Nanobody design against a Paenibacillus macerans sensor histidine kinase

An arginine on a β-strand, reached by two of the starting nanobody's loops at once, was the most distinctive residue of this site. The target was a sensor histidine kinase from Paenibacillus macerans, possibly just one domain of it. Every structure and binding outcome here was computed, with no affinity measurement behind it.

Target sequence: MLVCLSTTLQYTVKNKRELVAFGDDIAWLKSYLHIMEQRYCGVFEARYELDLIPPDCKVPKMFLQPIVENAIIHGFALRTSGGLLRITGHEAEGALVFTVEDNGQGMDEETLASALNPEAPGVGMANVLNRIKLLYGEAYGVKSRSARDQGTRVTVRLPKRT

Starting nanobody: QVQLAESGGGLVQPGGSLRLSCSASGGLYYPYSEGWYRQAPGKQRELVASISLTLNPGTNYADSVKGRFTISRDNVEKRVYLEMNNLKPEDTAVYYCNADDDWYEYWGQGTQVTVSS

The predicted pose of the binder on its target:
């Protein structure tokens, strides 16, 4: 747990301005999730619906990493099997929209609001939100929906750039 | 821009049935929830039924319609239906199709349902 949070924070700080091709970044994420599926002894399965995103589009390096780590560490903490982590991507309204969804334990309103608060650094989702706002401005960012026992859905909106 | 359109409203006698339909046009959209709301004269718009398109799928109904109304979705045609049975005068309202995604909320223009002798 602490290692994943530390790695996520270091990535955010060290790679604040680095943009990479989505194809390369998603290949890294899939490799990471394959390892985590094995480490967690099949508690969860990752699914991908990303064929609609051009692989040469530029995205912030490892921008989904803190979000998927949060789903695994917190969403599936009490689950022993049947966990699903779905990562989708599509174009909407001239932007790229990525969704990370889990069927884990979810968060109440207070916990979710804290996780998205940019004034509370050290939380993975807040760090992603701050980075996107710094790179692209207020029209882009991260939104999340969660409720206890209903899982968590995190959506990232980025400009489409090649 | 995505637009929602309702159909199937009308005038019906108490105890009768209607089937509302909602379709989307004008673009790609990926809602996490679709449903029906209604607004009777002098009342606030209220949820009638909803269907979750998340990893925790399911339906939700207002207490006043449980057992009489059924929401369903044709995933191929991307149409949402509300089957209304055993209709009562208090079901008289404008019925609105609704869909939510994380960035936008979509509403239809509404269809009138009137239950009267």
């Amino acid at each position: 747990m602490l290692v994943c949070l530390s790695t996520t924070l270091q990535y955010t700080v060290k790679n604040k301005r680095e943009l990479v091709a989505f194809g390369d970044d998603i290949a890294w994420l899939k490799s990471y999730l394959h390892i985590m599926e094995q480490r967690y002894c099949g508690v969860f399965e990752a699914r991908y619906e990303l064929d609609l995103i051009p692989p040469d589009c530029k995205v912030p390096k490892m921008f989904l990493q803190p979000i998927v780590e949060n789903a695994i560490i917190h969403g599936f903490a009490l689950r022993t099997s049947g966990g699903l982590l779905r990562i989708t991507g599509h174009e909407a309204e001239g932007a790229l929209v990525f969704t990370v969804e889990d069927n884990g334990q979810g968060m109440d309103e207070e916990t979710l609001a804290s996780a998205l608060n940019p004034e509370a650094p050290g939380v993975g989702m807040a760090n992603v939100l701050n980075r996107i706002k710094l790179l692209y401005g207020e029209a882009y960012g991260v939104k999340s929906r969660s409720a206890r026992d209903q899982g968590t859905r995190v959506t990232v909106r980025l400009p489409k750039r090649t | 821009q995505v637009q929602l359109a309702e159909s199937g409203g009308g005038l019906v006698q108490p105890g009768g049935s209607l089937r509302l339909s909602c379709s989307a046009s004008g673009g790609l959209y990926y809602p996490y929830s679709e449903g029906w709301y209604r607004q009777a004269p002098g009342k606030q718009r209220e949820l009638v039924a909803s269907i979750s398109l998340t990893l925790n799928p399911g339906t939700n109904y207002a207490d006043s319609v449980k057992g009489r109304f059924t929401i369903s979705r044709d995933n191929v045609e991307k149409r949402v239906y509300l089957e209304m049975n055993n209709l009562k005068p208090e079901d008289t309202a404008v019925y609105y199709c609704n869909a939510d995604d994380d960035w936008y909320e979509y509403w239809g223009q509404g269809t009138q349902v009137t239950v009267s002798s």

Numbering runs sequentially along each chain, without an antibody scheme. The arginine was the target's Arg153, contacted by the binder's Tyr32 in CDR1 and Asp102 in CDR3. Leu55 in CDR2 lay against another part of the same largely polar surface. Each variant was compared with the baseline, the best design up to that point, which was initially the starting nanobody.

T54K, in CDR2, gave a poorer predicted binder. Thr54 had only grazed the target's Arg86 and Glu101, and the lysine made similarly faint contact with Glu101, Gln150 and Arg153. Although CDR3 gained contacts, the binder's Tyr32 lost its hydrogen bond and packing with the target's Arg145. The lysine may have disturbed its neighbors without finding a firm partner of its own.

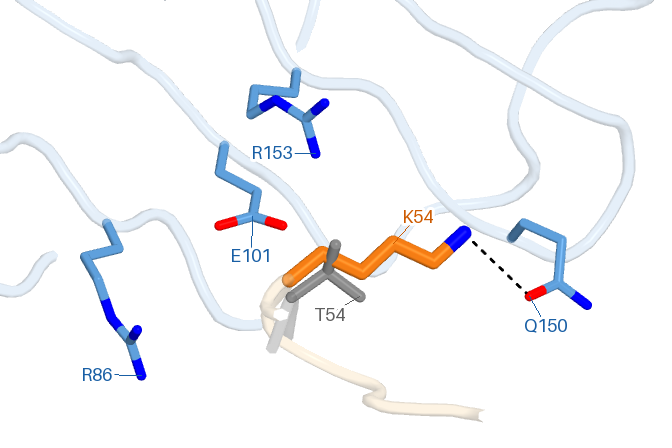
T54K near the target's Arg86, Glu101, Gln150 and Arg153, with the old side chain gray, the new one orange and target residues blue. Only one of the repeated predictions is pictured each time, with dashes for its possible hydrogen bonds; the text goes by what most predictions agree on, which may be fewer bonds.

Y104R, in CDR3, left predicted binding about the same. Tyrosine packing against the target's Glu93 gave way to a salt bridge with it, but the new positive charge also came close to the target's Arg157. The baseline was kept.

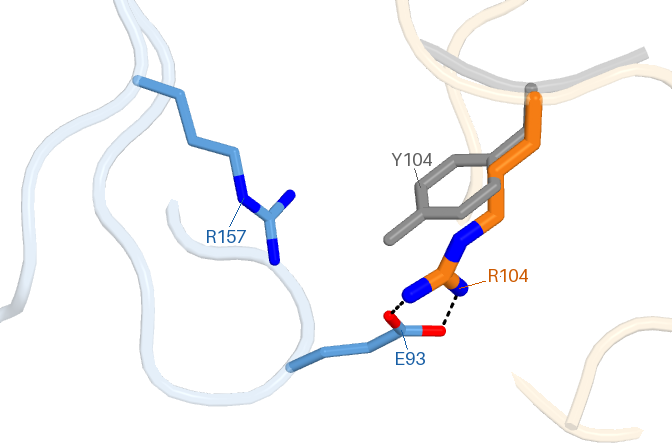
Y104R with the target's Glu93 and Arg157.

Y104K likewise made little difference to the predicted stability of the complex. Lysine formed the Glu93 salt bridge without the close approach to Arg157, so repulsion alone was unlikely to explain the previous result. A charge pair here seemed worth about as much as the tyrosine's packing.

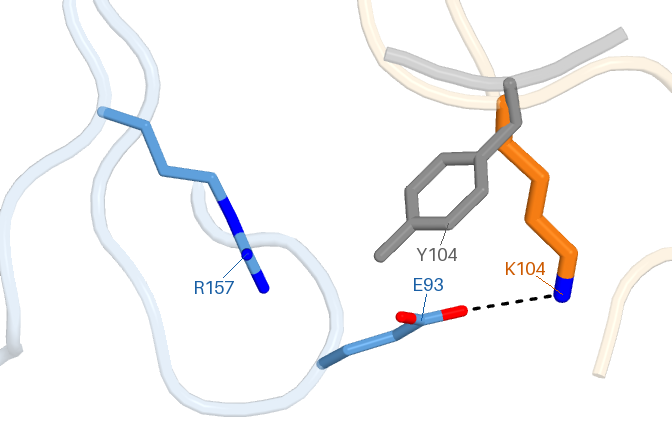
Y104K beside the target's Glu93 and Arg157.

Y30A/L53S/D102Y/Y104F was a far poorer predicted binder, and no reliable pose emerged. Before the change, the binder's Tyr30 had rested on the target's His90, Leu53 had brushed Arg86, and Tyr104 had lain against Glu93. Asp102 had formed a salt bridge with Arg153 and a hydrogen bond to Thr155. Replacing that acid with a bulky ring could have been costly, but no single mutation could be blamed.

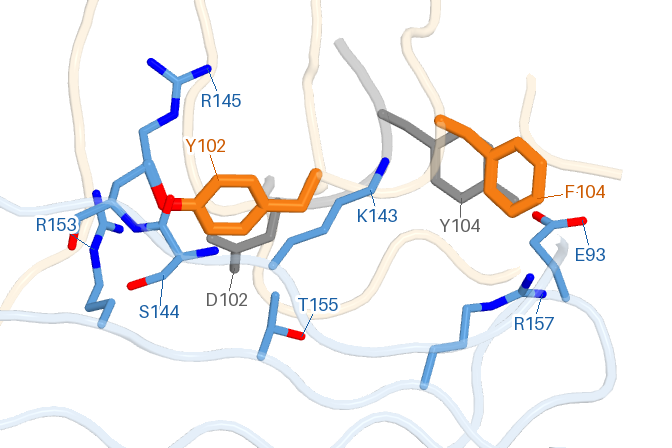
D102Y/Y104F with target residues including Glu93, Arg145, Arg153, Thr155 and Arg157.

W103E was predicted to destabilize the complex severely, again leaving no trustworthy pose. The CDR3 tryptophan had covered the target's Gly141, Lys143, Thr155 and Arg157. An acid might look suitable beside lysine and arginine, but those side chains also have long nonpolar stems on which a ring can lie. This patch apparently needed broad packing more than an opposite charge.

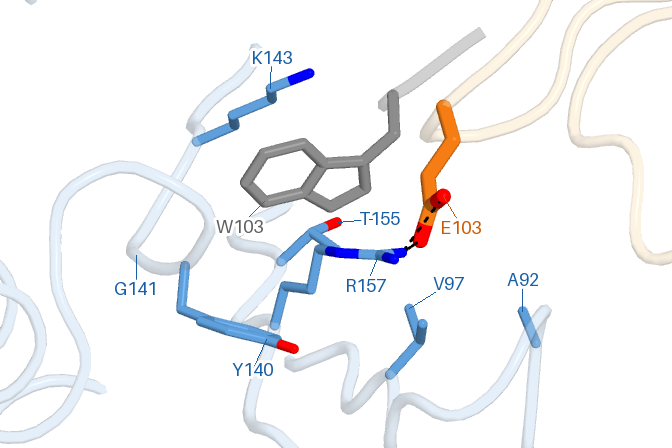
W103E among the target's Tyr140, Gly141, Lys143, Thr155 and Arg157.

Y30T, in CDR1, produced a better predicted binder and became the baseline. Where tyrosine had packed against the target's His90, threonine hydrogen-bonded to it, and a backbone hydrogen bond to Arg153 appeared. The binder's Leu28 took over the packing on His90, while its Gln1 gained and Tyr104 lost contact with Glu93. Removing the ring may have let the loop settle more snugly.

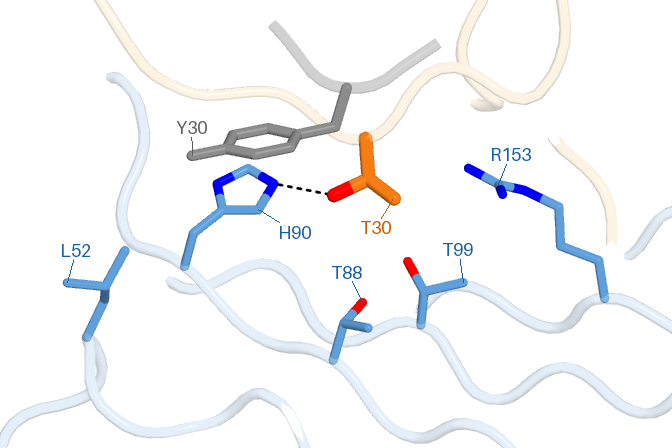
Y30T with the target's Thr88, His90, Thr99 and Arg153.

Y32W, also in CDR1, was predicted to stabilize the complex further and was carried forward alongside Y30T. Tryptophan gave up the tyrosine's hydrogen bond to the target's Arg145, but kept the packing on Arg145 and Arg153 and extended it to Ser146 and Gln150. The larger ring probably repaid the lost bond by covering more surface. The pose also shifted: the binder's Thr30 and Leu28 let go of His90, and Leu28 moved onto the target's Ala92, Glu93 and Ala95.

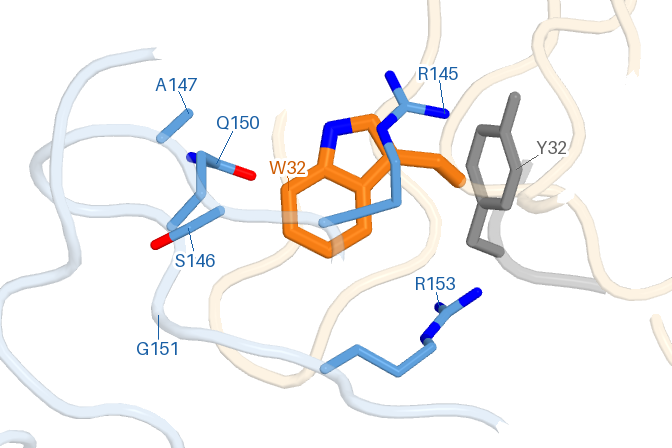
Y32W against the target's Arg145, Ser146, Gln150 and Arg153.

T30Y, restoring the original residue, made a much poorer predicted binder. In the shifted pose, Thr30 had hydrogen-bonded to the target's Arg157. Tyrosine bonded to Glu49 instead and kept the backbone bond to Arg153, while the binder's Leu28 left the patch around Ala92. Tyrosine had now fared worse than threonine in both backgrounds, suggesting that the ring was awkward here.

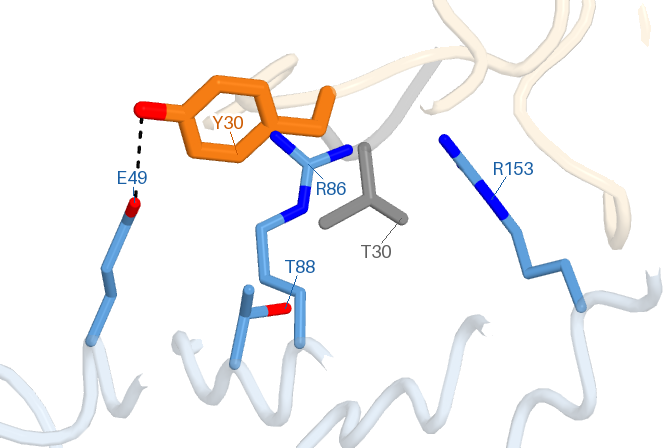
T30Y near the target's Glu49, Arg86, Thr88 and Arg153, with the old binder overlaid on the new pose.

With Y29N, the complex was predicted to be strongly destabilized. This CDR1 tyrosine had scarcely reached the target's Arg157, whereas asparagine both packed against His90 and hydrogen-bonded to it. The binder's Leu28 again lost its patch. The local contacts did not explain so large a drop, though the tyrosine may have helped shape the loop.

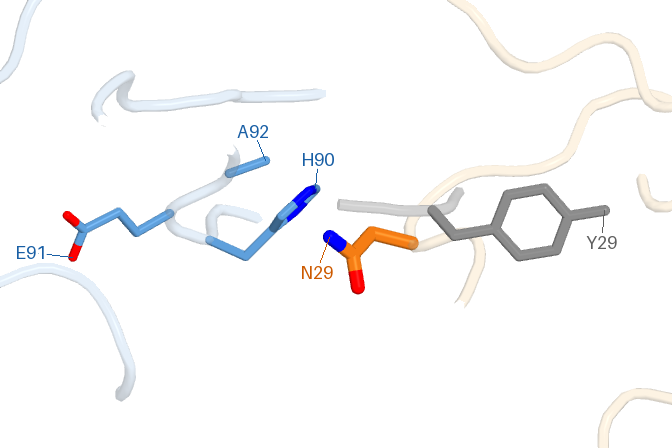
Y29N by the target's His90, Glu91 and Ala92, with the old binder superimposed on the new pose.

D101A, in CDR3, was a poorer predicted binder. The aspartate had made a salt bridge with the target's Arg157 and a backbone hydrogen bond to Arg145, while alanine held no consistent contact. The pose moved, taking the binder's Leu28 to the target's Leu52 and His90. The acid plausibly helped position CDR3 on an arginine-rich surface.

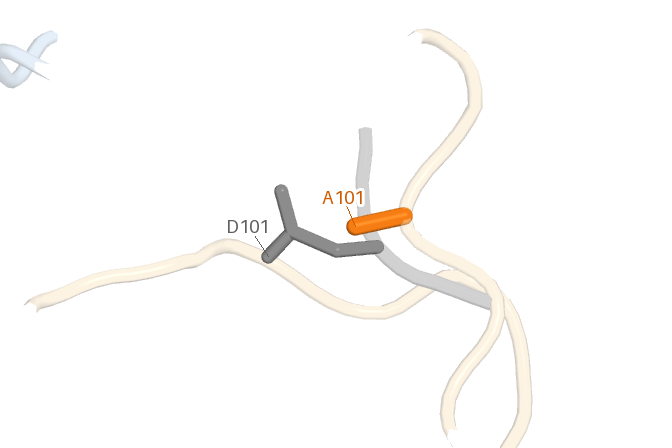
D101A with the old binder laid over the new pose and no target residue near enough to draw.

T30E/S52Y/L55I/D102G was predicted to stabilize the complex and became the baseline. In CDR1, Glu30 kept the backbone bond to the target's Arg153 and traded the threonine's bond to Arg157 for a salt bridge with Arg86, despite lying near the like-charged Glu49. In CDR2, Tyr52 packed on the target's Ala147 and Gln150, where serine had only skimmed Gln150. Ile55 kept the leucine's contacts with Leu84, Glu101, Asp102 and Asn103 of the target, but not with Arg86.

In CDR3, Gly102 gave up the salt bridge with Arg153 and bonded to Thr155 through its backbone. The binder's Tyr29 gained packing on His90, Asp100 on Arg145, and Trp103 added a backbone bond to Lys143. The gain could not be assigned to any one mutation. Leu28 left the Ala92 patch here too, so that contact was evidently dispensable in this background.

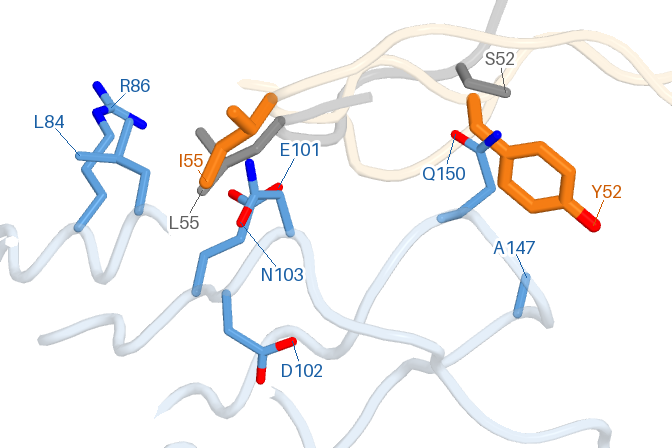
L55I/S52Y with target residues including Leu84, Arg86, Glu101, Ala147 and Gln150.

Y104K, tried on this baseline, was neither a better nor a poorer predicted binder, and was not adopted. The tyrosine now barely reached the target's Arg157, and lysine only skirted Glu93 and Arg145. Position 104 appeared to be peripheral.

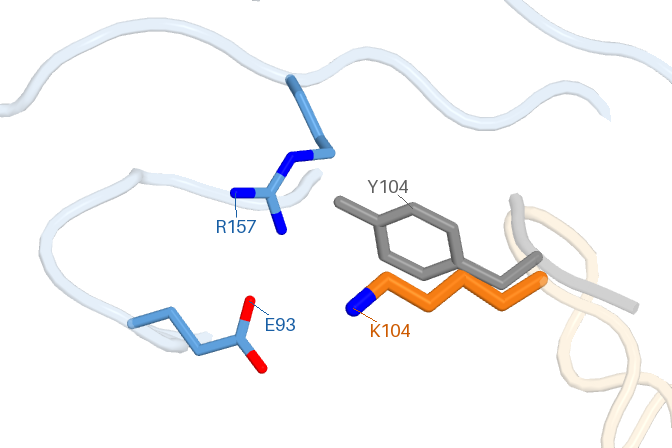
Y104K near the target's Glu93 and Arg157.

Y52T was predicted to destabilize the complex. Threonine still packed on the target's Gln150 but no longer on Ala147, and the neighboring binder residue Leu53 lost its backbone hydrogen bond to Arg153. New contacts elsewhere did not compensate. This suggested that the ring's reach mattered, although threonine was not a direct test against the original serine.

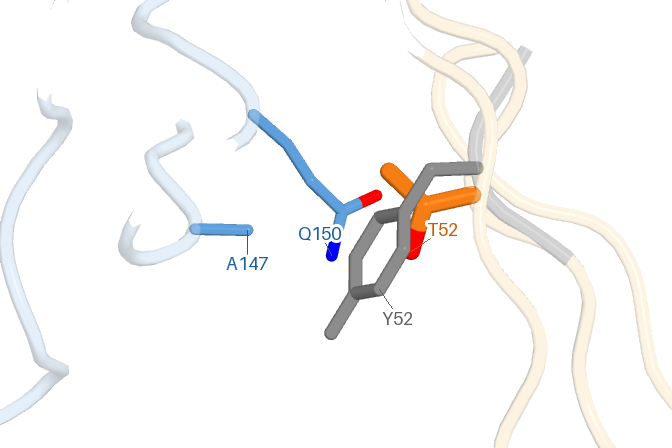
Y52T with the target's Ala147 and Gln150.

I55L had little effect on predicted binding, and isoleucine stayed. Leucine regained the packing on the target's Arg86 and preserved the other contacts, including the backbone bond to Glu101. Either branched hydrophobic residue seemed to fit, making L55I an unlikely source of the earlier gain.

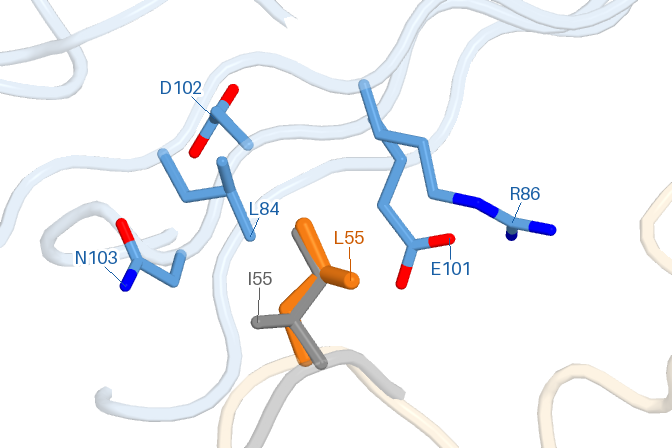
I55L among the target's Leu84, Arg86, Glu101, Asp102 and Asn103.

D101L yielded a poorer predicted binder. In this baseline the aspartate only grazed the target's Arg153, and leucine only grazed Thr155, so direct contacts explained little. Nearby, however, the binder's Gly102 and Trp103 lost their backbone bonds to Thr155 and Lys143, and Trp103 stopped packing on Thr155. As with alanine, removing the acid seemed to unsettle the placement of CDR3.

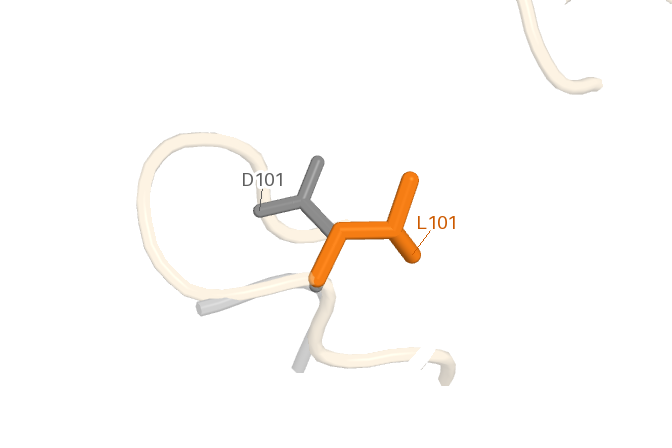
D101L, with no target residue close enough to be shown.

The best design overall carried Y30E/Y32W/S52Y/L55I/D102G relative to the start. It was a far better predicted binder than the starting nanobody, and its interface was modelled with confidence.

Final nanobody: QVQLAESGGGLVQPGGSLRLSCSASGGLYEPWSEGWYRQAPGKQRELVASIYLTINPGTNYADSVKGRFTISRDNVEKRVYLEMNNLKPEDTAVYYCNADDGWYEYWGQGTQVTVSS

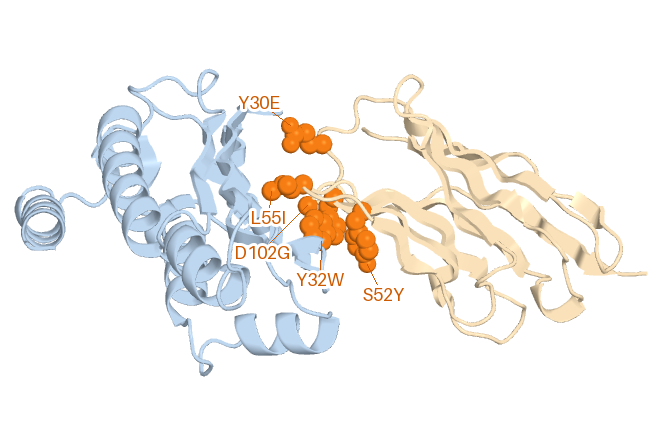
The final complex, with the target pale blue, the binder pale orange and side chains that differ from the start as orange spheres.

Overall, the predictions favored aromatic rings laid across this target's long polar side chains: Trp103 over Lys143, Thr155 and Arg157, Trp32 over Arg145 and Arg153, and Tyr52 on Ala147 and Gln150. Leucine or isoleucine at binder position 55 suited the patch around the target's Leu84 and Glu101. The target's Arg153 was held by backbone hydrogen bonds from binder residues 30, 31 and 53, and its Arg145 by a salt bridge from Asp100. Threonine was preferred to tyrosine at position 30, while glutamate there and glycine at 102 were supported only in combination with other mutations.

The predictions also favored keeping the binder's Tyr29 and Asp101, even where their direct contacts looked slight. They argued against lysine at 54, a return to tyrosine at 30, shrinking Tyr52 to threonine and, especially, exchanging Trp103 for an acid. Position 104 tolerated a positive charge but gained nothing from it.